# A helical minibinder against a flavodoxin-like domain

The surface covered by the binder was an acidic face of a flavodoxin-like domain-containing protein from Alphaproteobacteria. Carboxylates from loops, helices and a strand surrounded a small nonpolar patch of methionine and valine. The structures and outcomes described here were computed, and remain plausible predictions without experimental confirmation.

Target sequence: MTKLNLLYASEMGTAMEVADNVALIVKEKSIDINQAELNDISMDELSNMNKVLIITSTTGDGDLPMMGEVFWEELSKTQINLKDVEYSVCALGDSSHFHFCGAGKKVDERLEELGARKVLDRHECDGDTEGYEEWATQSLDKLGY

Starting binder sequence: SEKREEFYRIMDKFRELFKKFGYNPELLEELYEELEALSPEAGEIFKRVAKKHPKFNYDAFIELLRELYRLFRQ

The two are predicted to dock like this:
């Protein structure tokens, strides 16, 4: 069974907690998992992944947390081809802010630009974490688990 | 860890300050002082990165972030 890559960036711990809970769901299904902070992943490593779930919060002017800023800088400039990558994004945000879920949105858009296949539309949490479990379960189904 | 969380907090604070005020010498000295207080090794990383870049800019900030991330990851 293909390893699931669960990648996250958190500012205040919420995205990390969501990632930890999603990891439990993945493990309960006997799926092999690689759980890592976004900054741990080089563009070469990303291009060799097949099944990717990304969970990120948004800070400031629609930026990723520092935990993902190196990853984003590289992703935004890379020319690698992600044609073998299937993915979905769970974005945490707060609609009272101008840049609602901006980090998740730009990562999602950039992955698609590089050829990655979105298997489920980006999930957007508004001031809470509602719906992430359903997003995770549906994403795993769409990824062929 | 507490040091990793504090490292992220420091870097996020200075990202916002640099957006507003640029990479001016006073802010760079403040960043160095906060990193050195967190860890002597973090202070040494700052000095190495700063010496490598004639003008401290966004590329230098990202290199600094990358090196510090490696220092504080588990």
């Amino acid at each position: 069974m293909t390893k699931l890559n669960l990648l996250y960036a958190s500012e205040m711990g919420t995205a990390m907690e969501v990632a930890d809970n999603v990891a439990l769901i993945v493990k309960e299904k006997s799926i092999d998992i690689n759980q890592a902070e976004l900054n741990d992943i080089s563009m070469d490593e990303l291009s060799n992944m097949n099944k990717v779930l990304i969970i990120t919060s948004t800070t400031g002017d629609g930026d990723l947390p520092m935990m993902g800023e190196v990853f984003w800088e590289e992703l935004s400039k890379t020319q690698i081809n992600l044609k073998d990558v299937e993915y979905s994004v769970c974005a945490l945000g707060d609609s009272s802010h101008f840049h609602f879920c901006g980090a998740g949105k730009k990562v999602d858009e950039r992955l698609e630009e590089l050829g990655a296949r979105k298997v489920l539309d980006r999930h957007e949490c508004d001031g809470d974490t509602e719906g992430y479990e359903e997003w995770a379960t549906q994403s795993l189904d769409k990824l062929g688990y | 860890s507490e040091k990793r969380e504090e490292f992220y907090r420091i870097m996020d604070k200075f990202r916002e300050l640099f957006k507003k005020f640029g990479y001016n010498p006073e802010l760079l000295e403040e960043l160095y002082e906060e990193l050195e207080a967190l860890s002597p090794e973090a202070g040494e990383i700052f000095k190495r990165v700063a010496k490598k870049h004639p003008k401290f800019n966004y590329d230098a900030f990202i290199e600094l972030l990358r090196e510090l991330y490696r220092l504080f990851r588990q």

The 74-residue binder laid helices 1 and 4 across target M66, M67 and V70, with arginines and a lysine reaching the surrounding acids. Each trial was made on, and compared with, the best design so far, called the template. Mutations always refer to the binder.

Trial 1. M11D in helix 1 and I62Y in helix 4 were together far inferior by the score. M11 had rested against target M66 and I62 against target E73, and the variant could not be placed reliably. Burying a carboxylate beside methionine was probably costly, although the bulkier tyrosine may also have interfered.

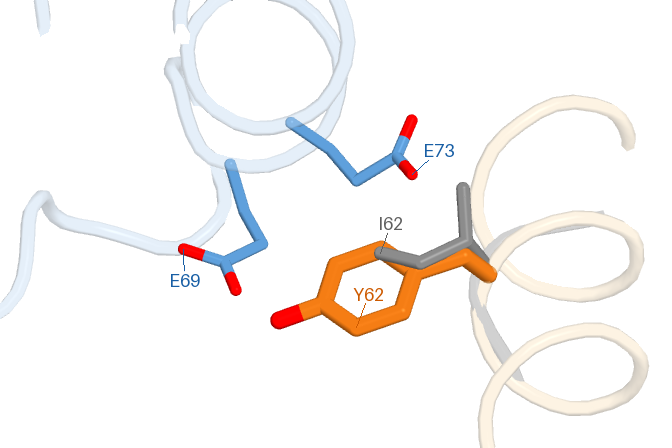
I62Y near target E69 and E73, with the variant laid onto the earlier pose (old side chain gray, new one orange, target residues blue). These views use one predicted model apiece and draw its polar contacts as dashes; a bond that most other predictions lack is treated as absent in the text.

Trial 2. R15D and E16Y, both in helix 1, left the score about level. R15 had formed a salt bridge with target E69, hydrogen-bonded to T59 and the L64 backbone, and touched D63 and M66. E16 had sat near the similarly charged target D61 and D63. The binder now lay differently, with D15 against target M12 and Y16 making no lasting contact, so the tie said little about the original site. The template was retained.

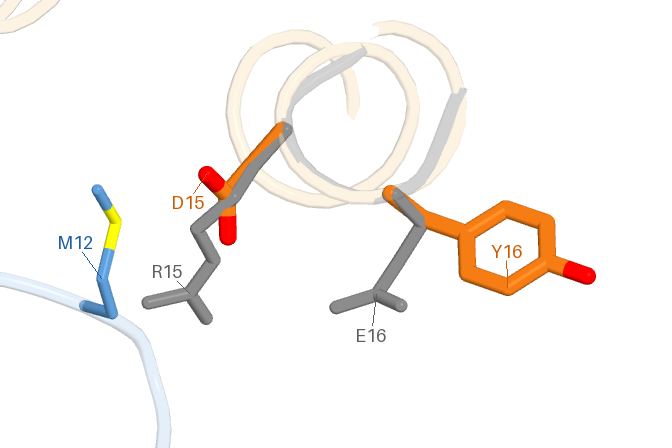
R15D and E16Y with target M12, the old binder laid onto the new pose.

Trial 3. M11V in helix 1, with Y69H in helix 4, was disfavored by the calculation. M11 had touched target M66, while Y69 had lain against target N39 and D40 and hydrogen-bonded to the latter. No dependable binding geometry emerged. Either shorter side chain might have fallen short of its partners.

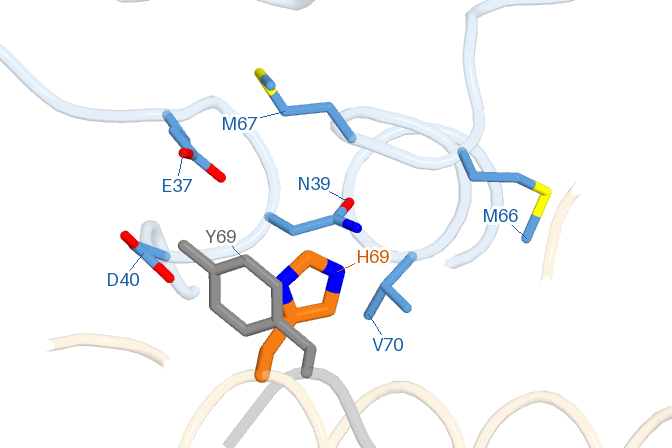
Y69H among target E37, N39, D40, M66, M67 and V70.

Trial 4. The loop mutation N24T was predicted to strengthen binding, and it entered the template. Neither side chain held a steady contact with the target, and binder F61 even lost its contact with target M66. The interface therefore offered no explanation, though an effect on the binder's own loop was possible.

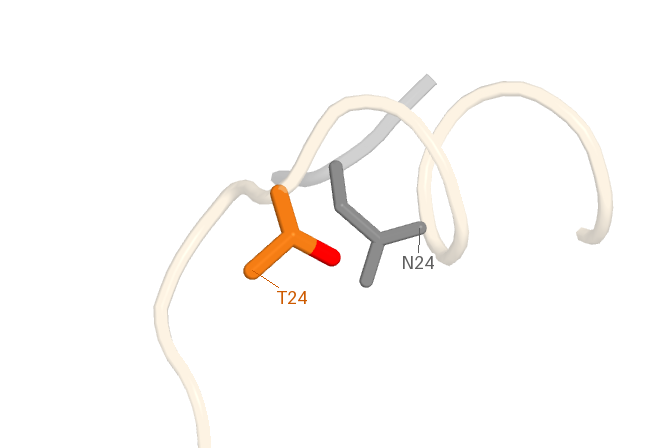
N24T, with no target residue close enough to be drawn.

Trial 5. D12E in helix 1 made no appreciable difference to the score and was not kept. Like the aspartate, the glutamate lay near the negative charge of target E11, but its longer chain touched E11, P65 and M66 and hydrogen-bonded to the M66 backbone. Binder F61 also returned to M66. Continued repulsion may have offset these gains.

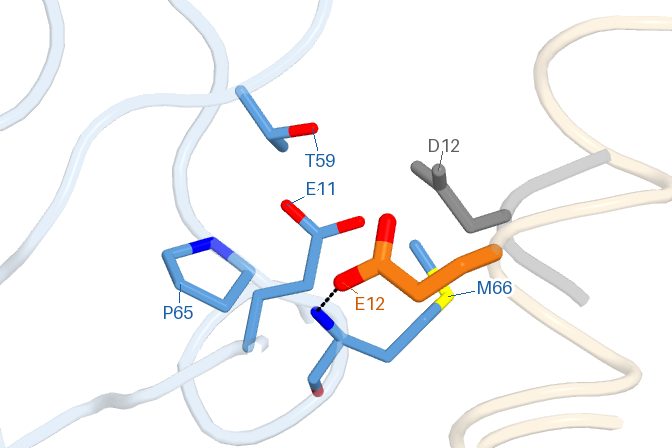
D12E beside target E11, T59, P65 and M66.

Trial 6. R15K in helix 1, combined with Y58P in helix 4, was strongly disfavored. R15 had linked target T59, L64 and E69, while Y58 had hydrogen-bonded to target E69 and touched E73. The variant's placement was uncertain. Lysine offers fewer hydrogen-bond donors than arginine, and proline lacks the hydroxyl and can distort a helix, so either could have been responsible.

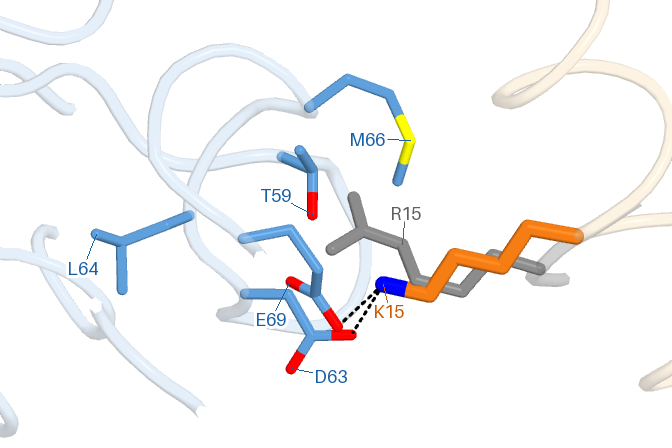
R15K near target T59, D63, L64, M66 and E69.

Trial 7. R15Y alone was predicted to weaken binding greatly. The arginine's salt bridge and hydrogen bonds disappeared, and the binder shifted to another pose with Y15 against target M12. In this template, a neutral ring apparently could not hold helix 1 in the acidic site as the guanidinium had.

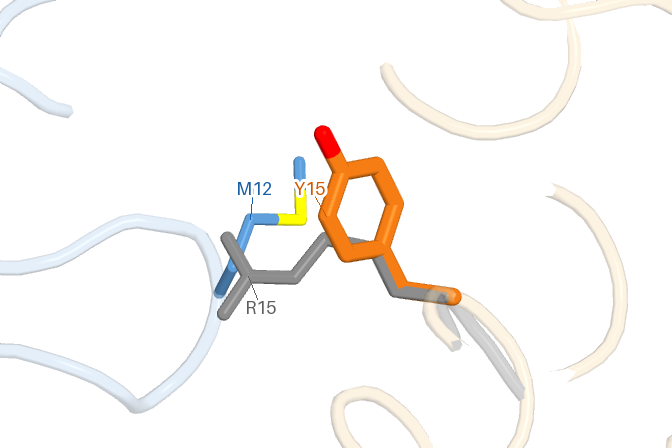
R15Y with target M12, the old binder laid onto the new pose.

Trial 8. E16D in helix 1 and Y69I in helix 4 gave a design superior by the score, which became the template. The shorter D16 no longer approached target D61 and D63, presumably easing repulsion. I69 gave up the tyrosine's hydrogen bonds to target E37 and D40 and nestled against N39 and V70. Binder R4 gained a salt bridge to D40, Y8 a hydrogen bond to N39, and F61 a contact with M66. The smaller residue may have made room for its neighbors, but the two mutations were not separated.

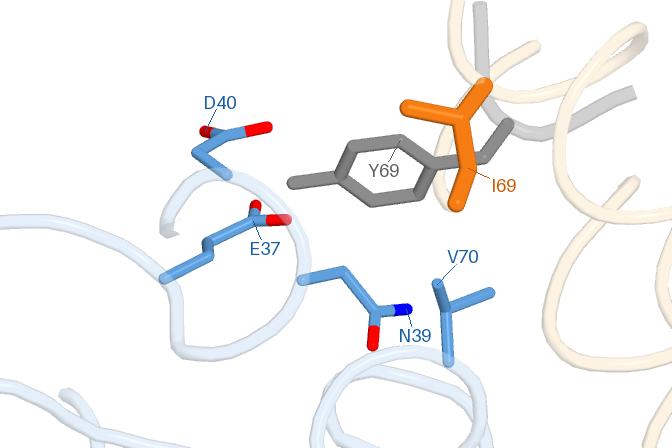
Y69I among target E37, N39, D40 and V70.

Trial 9. Pairing R15K with the reversion I69Y was predicted to weaken binding sharply. K15 formed salt bridges with target D63 and E69 but lacked the arginine's hydrogen bonds to T59 and the L64 backbone. Y69 regained D40 and left V70, and binder R66 lost its salt bridge to E73. Positive charge at position 15 thus did not protect the design, though either mutation could have caused the decline.

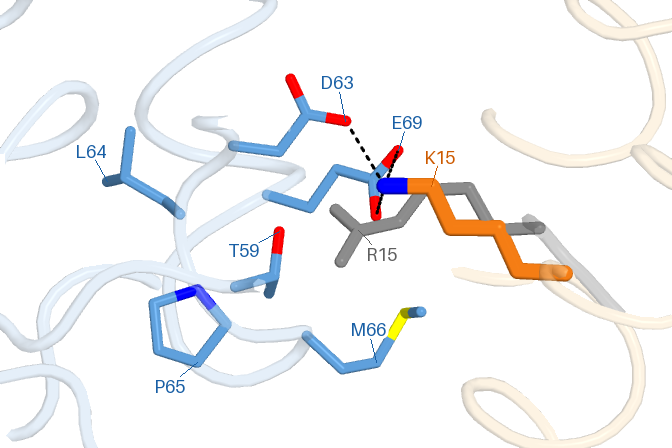
R15K beside target T59, D63, L64, P65, M66 and E69.

Trial 10. Y8T in helix 1 was, by itself, markedly inferior by the score. The tyrosine had covered target M66 and M67 while hydrogen-bonding to E37 and N39, whereas threonine reached only M66. A hydroxyl seemed useful here only on a side chain long enough to span the methionines and reach the polar rim.

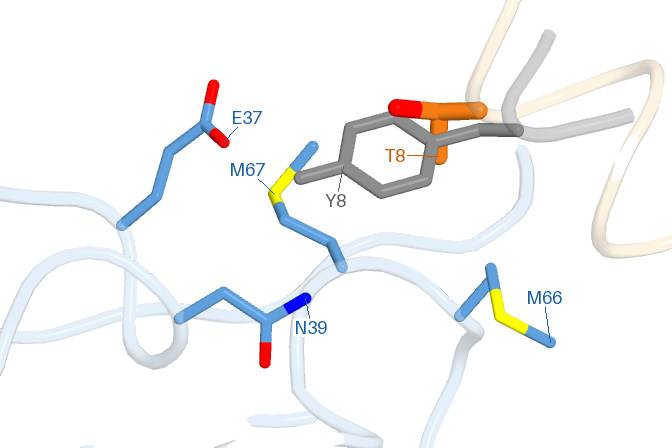
Y8T near target E37, N39, M66 and M67.

Trial 11. The calculation favored D12E in helix 1 together with L65V in helix 4, and both joined the template. E12 again touched target E11 and hydrogen-bonded to the M66 backbone. V65 kept the leucine's contacts with target M66 and V70 but no longer touched E69. Elsewhere, binder R15 left D63 and R73 lost its salt bridge to D40. Since D12E had been neutral on an earlier template, the compact valine may have helped, alone or in concert with it.

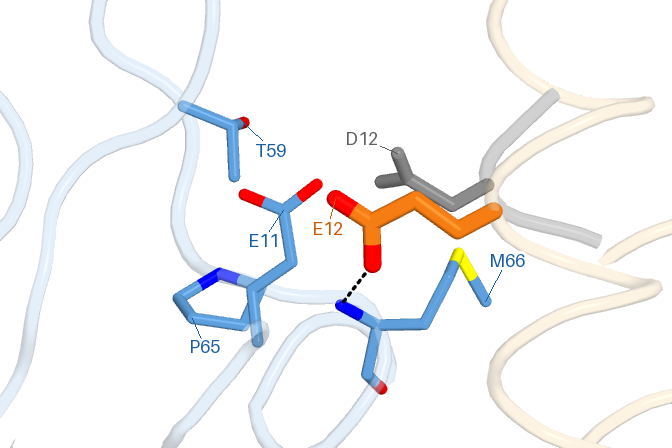
D12E with target E11, T59, P65 and M66.

Trial 12. R15Y with the loop mutation K55P was inferior by the score. This time the pose held, and Y15 lay against target M66 and E69, hydrogen-bonding to E69. The salt bridge and the bonds to T59 and L64 were gone, as was the contact of binder R66 with V70. Position 55 did not engage the target before or after, so any effect of proline was presumably indirect.

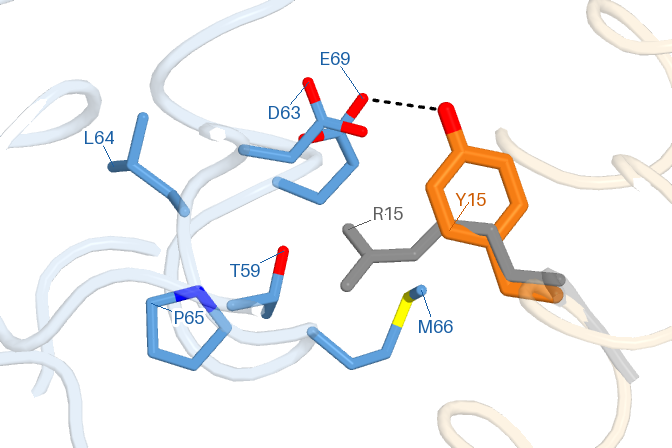
R15Y near target T59, D63, L64, P65, M66 and E69.

Trial 13. R15Y with F7M, also in helix 1, was roughly equal to the template by the score and was not adopted. Y15 again traded the arginine's network for contact with target M66 and a hydrogen bond to E69. Neither F7 nor M7 made a lasting target contact. Tyrosine was therefore tolerable in some backgrounds, although the contacts did not explain the difference from trial 12.

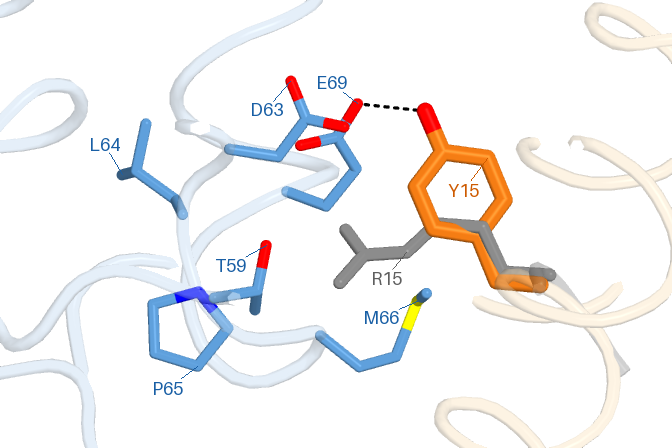
R15Y amid target T59, D63, L64, P65, M66 and E69.

Trial 14. R15M and Y58W together were heavily disfavored. M15 retained only the contact with target M66. W58 hydrogen-bonded to target E73 instead of E69, against which it merely rested, and binder R66 lost its salt bridge to E73. Leaving E69 without either polar partner was a likely cost of the pair.

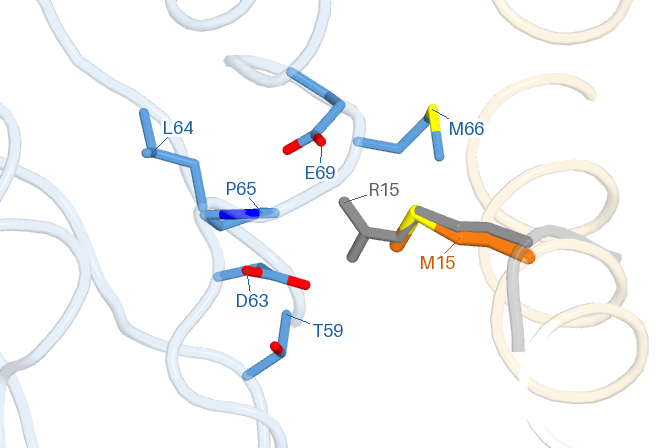
R15M beside target T59, D63, L64, P65, M66 and E69.

Trial 15. K55P with I69Y was predicted to weaken binding substantially. The loop proline again stayed clear of the target. Where I69 had touched only target N39, Y69 added hydrogen bonds to E37 and D40, but binder R4 lost D40 and Y8 lost N39. This reversed gains seen in trial 8 and suggested that the tyrosine competed with its neighbors, although proline may have contributed.

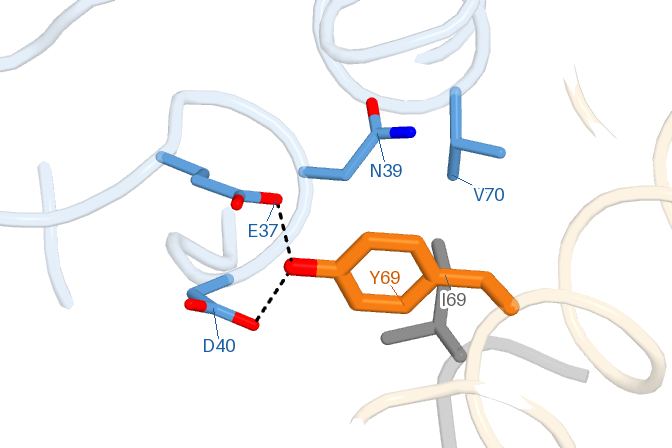
I69Y near target E37, N39, D40 and V70.

Trial 16. R4N in helix 1 was disfavored by the calculation. The arginine had formed salt bridges with target E37 and D40, while the short, neutral asparagine only grazed E37. Binder R73 took up both carboxylates, but this apparently did not compensate.

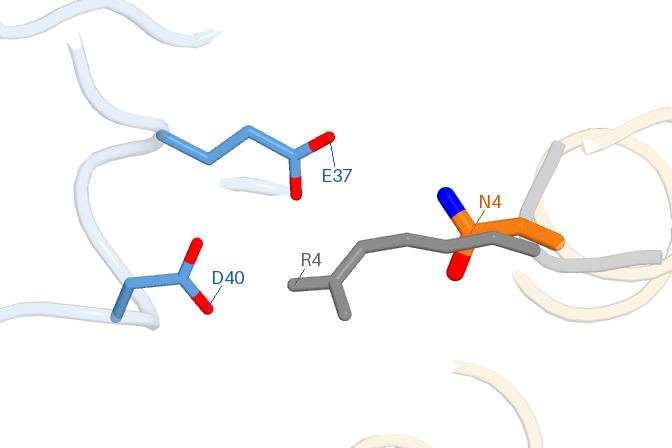
R4N with target E37 and D40.

The best design was the template from trial 11, carrying D12E, E16D, N24T, L65V and Y69I. It was far superior to the start by the score, and its interface was predicted with confidence.

Final binder sequence: SEKREEFYRIMEKFRDLFKKFGYTPELLEELYEELEALSPEAGEIFKRVAKKHPKFNYDAFIELVRELIRLFRQ

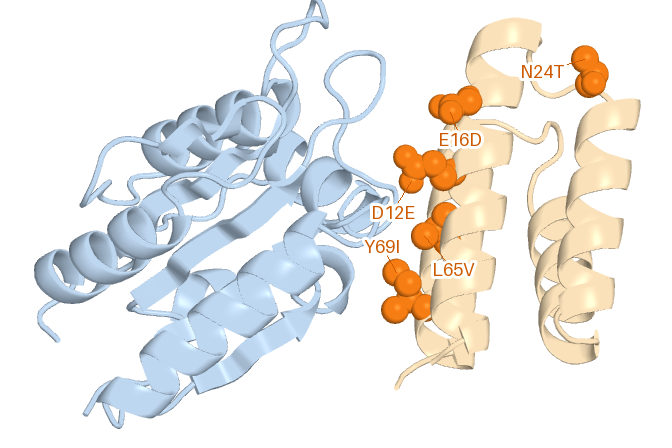
The final complex, with the target pale blue, the binder pale orange and side chains that differ from the start as orange spheres.

Overall, the predictions favored a nonpolar center with long polar side chains around it. Binder Y8, M11, F61 and V65 covered target M66, with Y8 also reaching the polar E37 and N39. Arginine was preferred at position 4, facing target E37 and D40, and at position 15, facing T59, L64 and E69, although some replacements of R15 were neutral in combination. Binder K19 and R66 paired with other acids but were never varied, and Y58 supplied a hydrogen bond to target E69.

The favored combinations placed compact aliphatic residues at positions 65 and 69, a glutamate reaching the target backbone at 12, and a short side chain at 16, clear of target D61 and D63. The predictions argued most directly against shortening Y8 or R4. Evidence from paired mutations also discouraged replacing M11 or Y58, or restoring tyrosine at 69, whose extra hydrogen bonds could come at its neighbors' expense.